The target was an RloB family protein from Bacilli, possibly a single domain of it. Its binding site was a mostly helical patch with a few loop residues, and the binder was a nanobody (VHH) of 116 residues.

Target sequence: MGRKPKNKSLKKEIKIYCEGKTEKIYFDLLKQKYRLPHVNVRIKGEKGQSIALVQYVLRSLDKMRLTERNKIDKILVVFDKDDDSWEAIEKAFKLAKANNIGVCFSNECFELWLLGHFEKIQNKKKWSRKLLYAKLTQILKIKSYEDEKANKIIIQRIFTKIDATESNCDNFSDDFKKMNYCDMKNTIKEIFESNVK

Starting nanobody: QVQLQESGGGLVQAGGSLRLSCVASGRSVSDDISVWFRQAPGKERKFVAAILQGDTSYAESVKGRFTISRDNAKNTVHLQMNSLKPEDTAVYYCHSEDFGTGAEYWGKGTQVTVSS

Predicted complex (target, then binder):
């Protein structure tokens, strides 16, 4: 298979908006792995501001000309429970759904997905942000994951184990309000794997 | 068979320098994440430095003193260690990780001893 479909003018853009550098690095690695140049990943807003991120995307769409909007296939926002109230999270979900914006949500944080690169996630143990950071620090044999989570090479070391997530991440909660919940497996299938057919 | 062989360790006085080499055979490491780890006596193995495609990362304790590099023509990874301290005393391990598959390869290690 070549690097792109034969008719590039028909391949619509996929926009992904993240709150943090860790997620952006990871999604850019997925873009590279699947050879998807039409996927564009950006950092917008600040952590703990999930509703504001969705509102930013909506304002951006409202300002676009119709010809620009017609070039967009899908929009995805990526955020965590972490520092947000449940009320803010539920409003963000509702607003995104009403406007056909996809959500990739993690409870408690994205690092749950990252841990799944190394070990099976069992639903009975609740993986808080603090526990995830400590565990990744140990696994990666570094001084502090928190200090290194925006380091591209550190995230690349995690990414090399992505195939392990197939079996390690098959027992997440069905309820986004209960740990351990993460949309990444479905996101990869819908956004990345579906585009290699 | 894939093998990683470290060399260049030894005994050196504090403030001195050593250059470690890791020669790979059985496959090319030019597209791998190449990593140096070290293990001090009685301690867990810890990250020192990594390189991928010219991008580098260092543990805070070695920044400015150590330099990782790769010679793709010789299938070799180097660790230049300057301004050595007794705290740098450890067995240094070469590690290579296939970016595409996640397969890992380890060297047997080389001893570095820094005397005061």

Numbering runs sequentially along each chain, without an antibody scheme. All structures and binding outcomes here were predicted by computer, and none was measured.

In the starting model, nanobody framework residues F37, R45 and F47 met the target loop containing K141 and I142. CDR2 residues L52, D55 and S57 covered target N151, K152, I153 and Q156. CDR1 contributed I33, while CDR3 residues E97, F99, G102 and E104 gathered around target Q156, T160 and K161.

The first design changed the nanobody from I to W at position 33 and from D to R at position 55. I33 had rested against target Q156, R157 and T160, while D55 had formed a salt bridge with K152 and touched I153. The pair was predicted to destabilize the complex greatly, and no reliable binding arrangement emerged. Arginine may have repelled K152, or tryptophan may have been too bulky, but the two effects could not be separated.

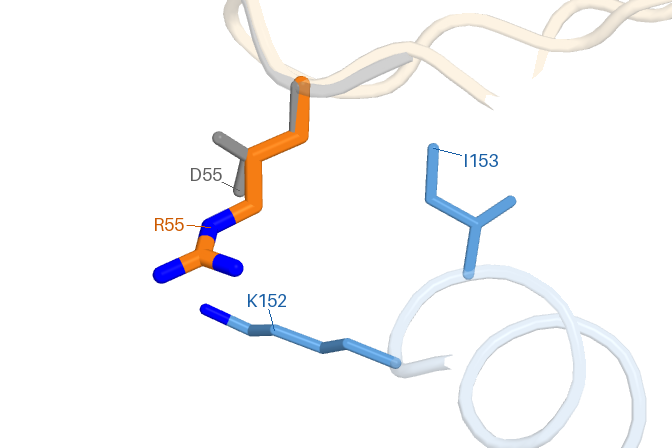
D to R at position 55, overlaid on the earlier pose near target K152 and I153, with the old side chain gray, the new one orange and target residues blue. Each close-up shows one of several predicted models, with close polar atoms joined by dashes; some don't hold up in repeat predictions, and the text doesn't count them.

Again from the starting nanobody came D to V at position 55 and F to L at position 99. The aspartate had paired with target K152, and the phenylalanine had lain against Q156 and T160. A much less stable complex was predicted, with the nanobody's placement uncertain. Losing the charge, reshaping the hydrophobic contact, or both could have been responsible.

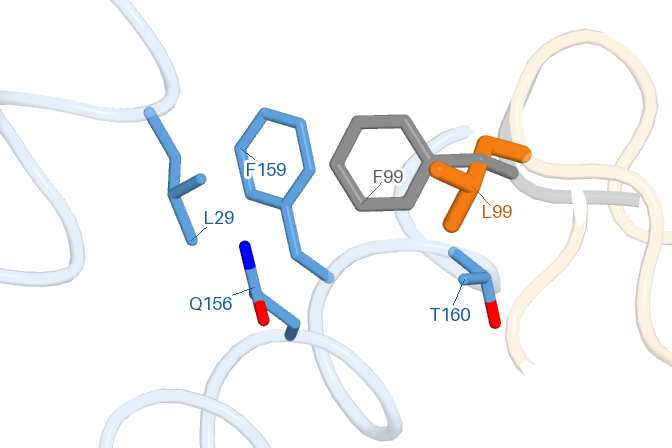
F to L at position 99, overlaid on the earlier pose beside target L29, Q156, F159 and T160.

The third design made two CDR2 mutations, D to W at position 55 and S to Y at position 57. Both original residues had touched target I153, with D55 also bridging to K152 and S57 hydrogen bonding to N151. Strong destabilization was predicted. No new contacts could be trusted, though two large rings may have crowded a surface previously met by short polar groups.

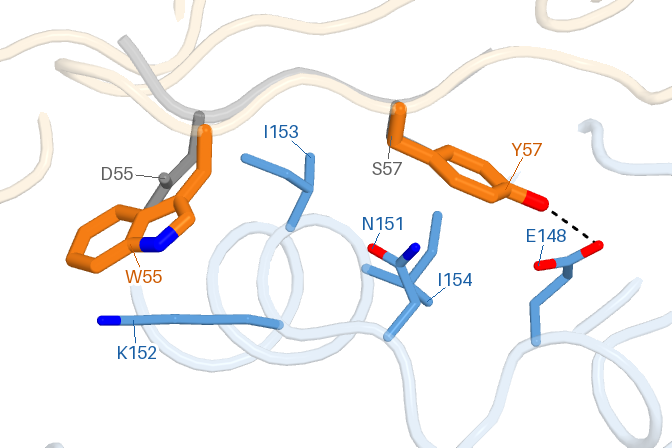
D to W at position 55 and S to Y at position 57, with target E148 and N151 through I154.

The same sites next received D to L at position 55 and S to G at position 57, replacing the partners of target K152 and N151. These mutations were also predicted to destabilize the complex severely, leaving its geometry unresolved. Crowding was a less likely explanation here than the removal of two polar interactions.

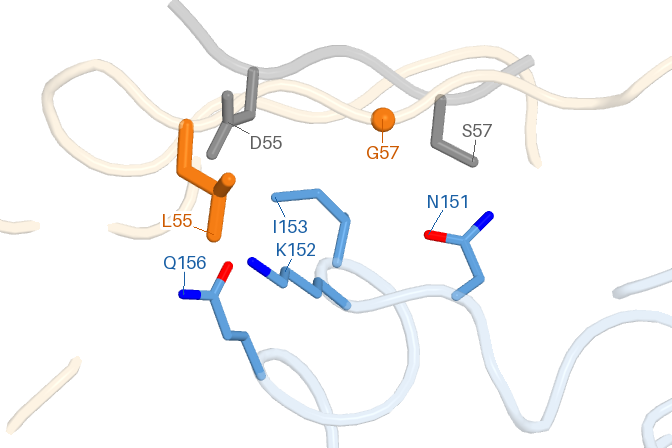
D to L at position 55 and S to G at position 57, with target N151, K152, I153 and Q156.

Another design combined D to G at position 55 with F to D at position 99. The old side chains had contacted target K152 and I153, and Q156 and T160, respectively. Predicted stability fell far below that of the starting complex. Without a dependable bound structure, the effect of removing a charge from CDR2 could not be distinguished from that of trading a ring for a charge in CDR3.

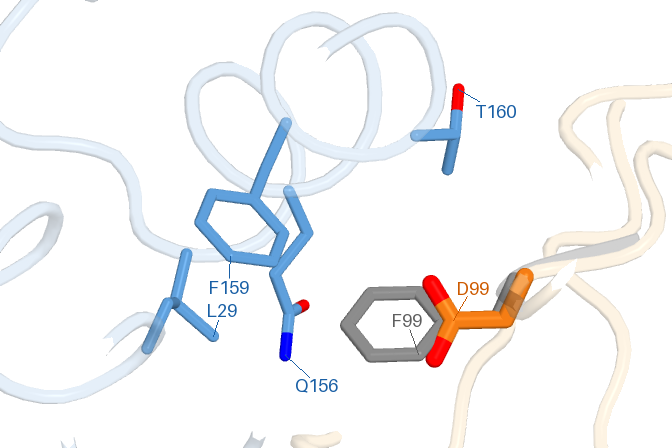
F to D at position 99, superimposed on the earlier pose with target L29, Q156, F159 and T160.

The sixth design carried only F to V at position 99, where the ring had leaned on target Q156 and T160. This alone was predicted to destabilize the complex greatly, and the nanobody found no well-defined position. Valine, short and branched close to the backbone, may have lost the ring's contacts while offering nothing in exchange.

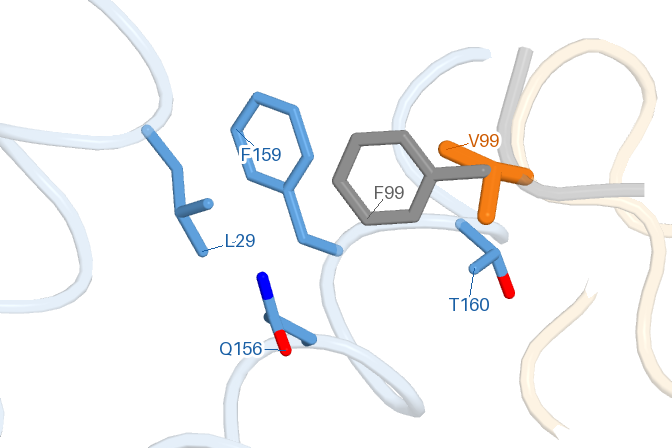
F to V at position 99, with target L29, Q156, F159 and T160.

Next, A to G at position 103 accompanied E to P at position 104. A103 had made no consistent target contact, whereas E104 had lain along K161 and formed a salt bridge with it. The prediction was a large loss of stability, with no credible docking. Proline could not supply the salt bridge, and either mutation might have altered the CDR3 backbone, since glycine adds flexibility and proline restricts it.

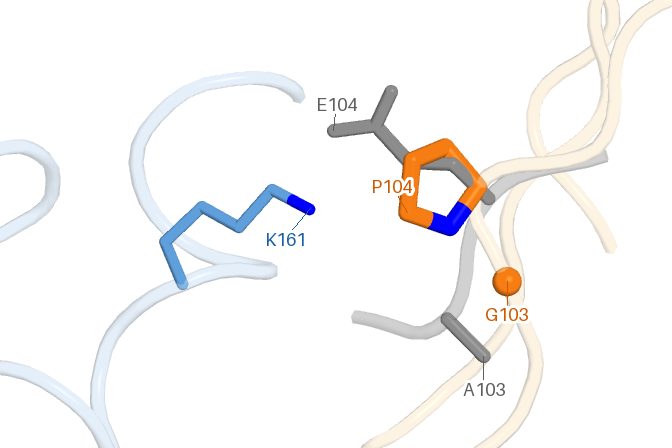
A to G at position 103 and E to P at position 104, overlaid on the earlier pose near target K161.

The eighth design joined S to G at position 57 with F to L at position 99. Serine had contacted target N151 and I153, and phenylalanine Q156 and T160. Together the mutations were predicted to destabilize the complex sharply, and the binding mode was unclear. Both had appeared in earlier pairs but neither alone, so their individual costs remained unknown.

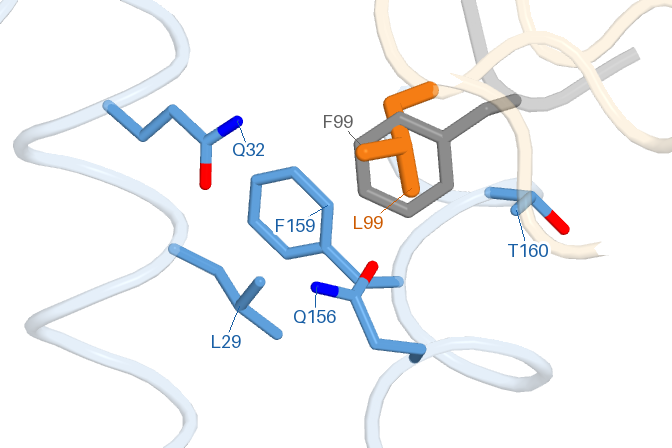
F to L at position 99, among target L29, Q32, Q156, F159 and T160.

Still on the starting sequence, F to N at position 99 put a small amide in place of the ring that touched target Q156 and T160. This was predicted to stabilize the complex greatly, and it became the best design so far. N99 lay against Q156 and hydrogen bonded to it, while nanobody L52 gained contact with target I153. The contrast with valine suggested that a smaller residue could work here if it offered something in return, such as a polar partner for glutamine.

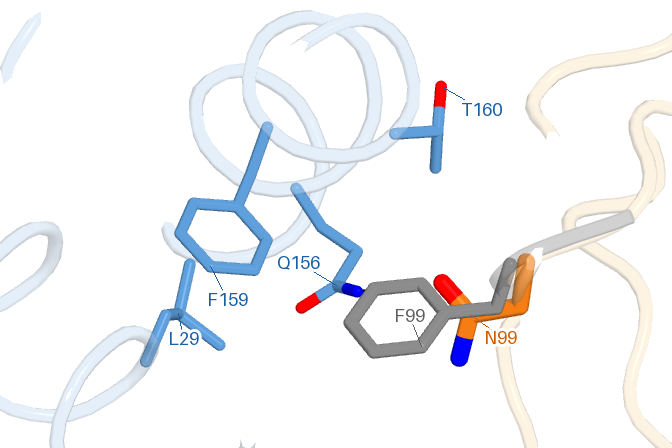
F to N at position 99, beside target L29, Q156, F159 and T160.

With N99 carried forward, the tenth design added S to D at position 57 and E to D at position 104. S57 had hydrogen bonded to target N151, and E104 had paired with K161. Relative to the best design so far, the complex was predicted to be far less stable. Both interactions survived, but D57 sat near the negative charge of target E148, and the shorter D104 no longer lay along K161. The newly gained L52 contact and N99 hydrogen bond also disappeared. Charge repulsion and reduced reach were both plausible causes.

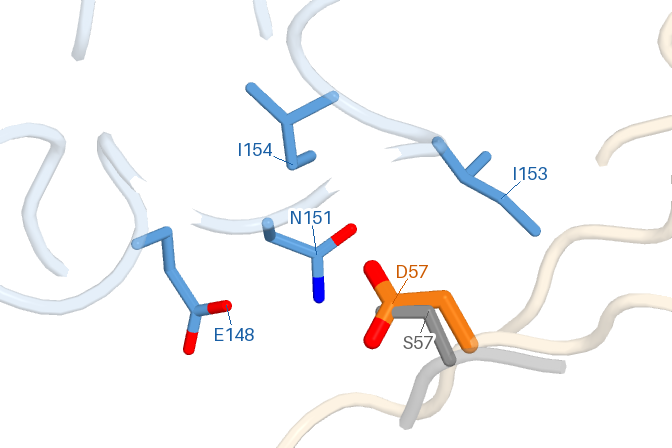
S to D at position 57, with target E148, N151, I153 and I154.

The N99 design then received G to S at position 102 and E to P at position 104. Both old residues had engaged target K161, glycine through a backbone hydrogen bond and glutamate through a salt bridge. The mutations were predicted to destabilize the complex heavily, and no trustworthy structure resulted. Proline again removed the charge, and serine may have disfavored a backbone shape available to glycine.

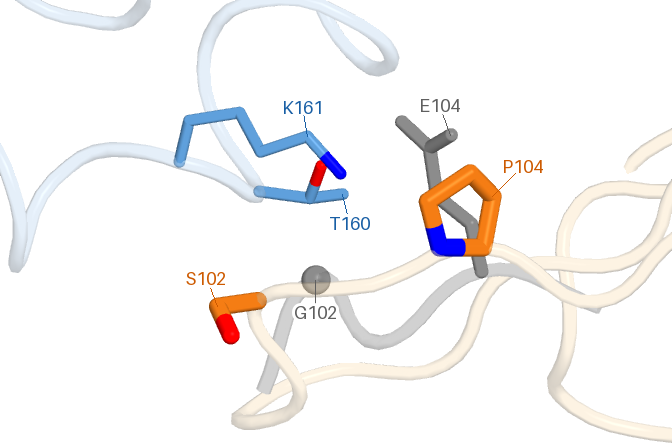
G to S at position 102 and E to P at position 104, overlaid on the earlier pose with target T160 and K161.

The twelfth design, also built on N99, introduced S to H at position 57 and D to Q at position 98. S57 had contacted target N151 and I153, while D98 had only grazed T160. The pair was predicted to stabilize the complex, and both mutations were kept. H57 hydrogen bonded to target E148 and N151 and nestled against N151, I153 and I154, whereas Q98 remained peripheral. The gain came despite losing the L52 contact with target I153, the E97 salt bridge to K161 and the N99 hydrogen bond to Q156. Histidine's broader contacts may have compensated, although an effect of Q98 could not be excluded.

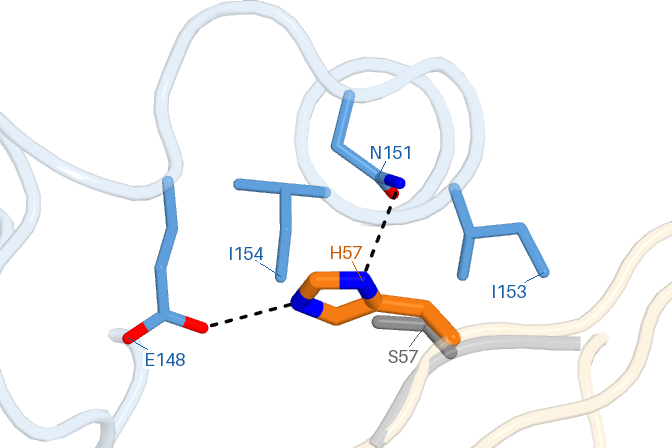
S to H at position 57, among target E148, N151, I153 and I154.

On this background came D to L at position 55 and G to Y at position 102. D55 had contacted target K152 and I153, and the G102 backbone had hydrogen bonded to T160 and K161. Severe destabilization was predicted, without a settled binding geometry. Tyrosine might not have fitted where the backbones approached closely, and the missing aspartate could have added to the cost.

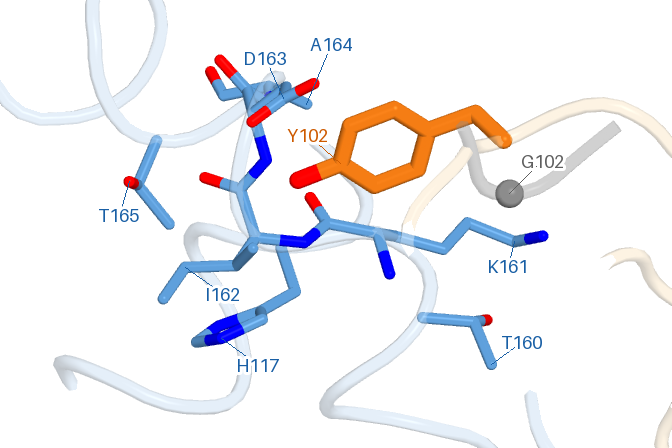
G to Y at position 102, superimposed on the earlier pose near target H117 and T160 through T165.

The fourteenth design changed only D to Y at position 55, replacing the aspartate that bridged to target K152 and touched I153. It was predicted to destabilize the complex relative to the best design so far, though less drastically than the paired mutations involving this site. Y55 rested against both target residues but could form no salt bridge, suggesting that aromatic contact was a poorer match here than a small acidic group.

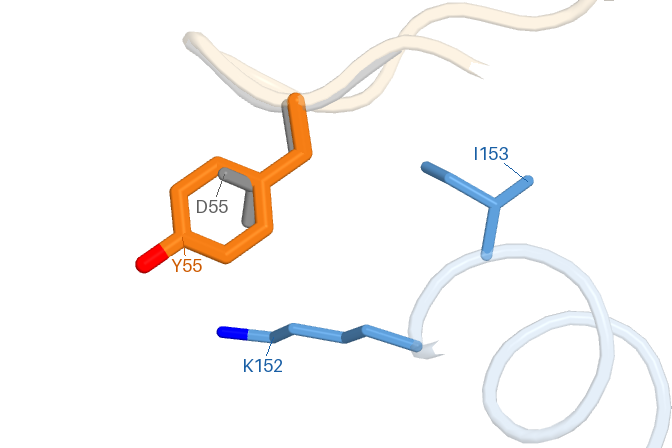
D to Y at position 55, beside target K152 and I153.

The design bearing H57, Q98 and N99 next received H to T at position 57 and N to M at position 99. H57 had hydrogen bonded to target E148 and N151 and touched I153 and I154, while N99 by then only brushed T160. The mutations were predicted to stabilize the complex and were retained. T57 kept the N151 hydrogen bond and contact with N151 and I153, M99 scarcely reached T160, and nanobody D55 lost its salt bridge to target K152. These sparser contacts did not explain the improvement.

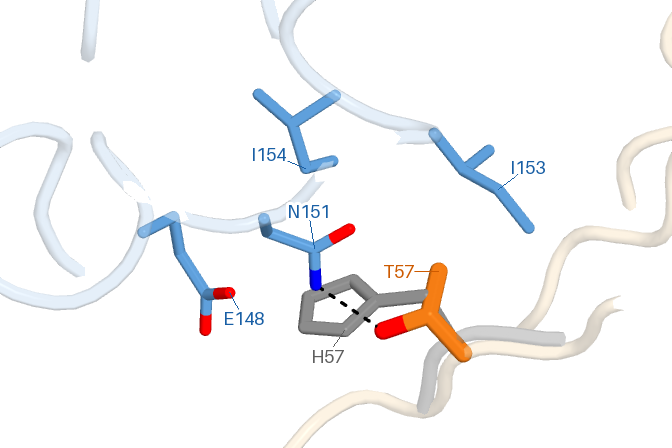
H to T at position 57, with target E148, N151, I153 and I154.

That design was the best overall, with a confidently modelled interface and a complex predicted to be far more stable than the starting one. Its net mutations were S to T at position 57, D to Q at position 98 and F to M at position 99.

Final nanobody: QVQLQESGGGLVQAGGSLRLSCVASGRSVSDDISVWFRQAPGKERKFVAAILQGDTTYAESVKGRFTISRDNAKNTVHLQMNSLKPEDTAVYYCHSEQMGTGAEYWGKGTQVTVSS

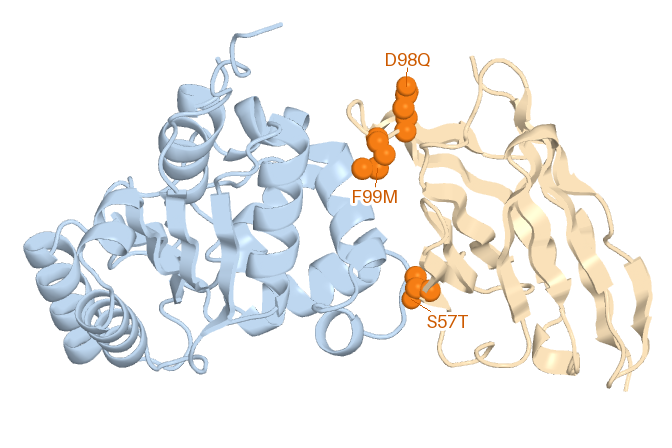
The whole final complex, with the target pale blue, the nanobody pale orange and side chains that differ from the start as orange spheres.

Overall, the predictions favored a binder that kept F37, R45 and F47 against target K141, with F47 also reaching I142 and I154, and that placed hydrophobic I33 and L52 against target Q156. They favored glutamates at binder positions 97 and 104, which finally paired with target R157 and K161, and glycine at 102, whose backbone bonded to T160 and K161. None of these positions was mutated alone, so their roles were inferred mainly from contacts.

In CDR2, the predictions favored an uncharged hydrogen-bonding residue at 57, such as threonine or histidine, facing target N151. Aspartate remained the preferred residue at 55, although the final design lacked its salt bridge. Binder position 99 followed no simple rule of size or polarity: asparagine helped alone, valine hurt alone, and methionine did well alongside T57 and Q98. The changes to avoid were valine at 99 and tyrosine at 55 and, on the weaker evidence of paired mutations, other replacements of D55, tryptophan at 33, glycine, tyrosine or a negative charge at 57, leucine or aspartate at 99, a side chain at 102, and proline or a shorter acid at 104.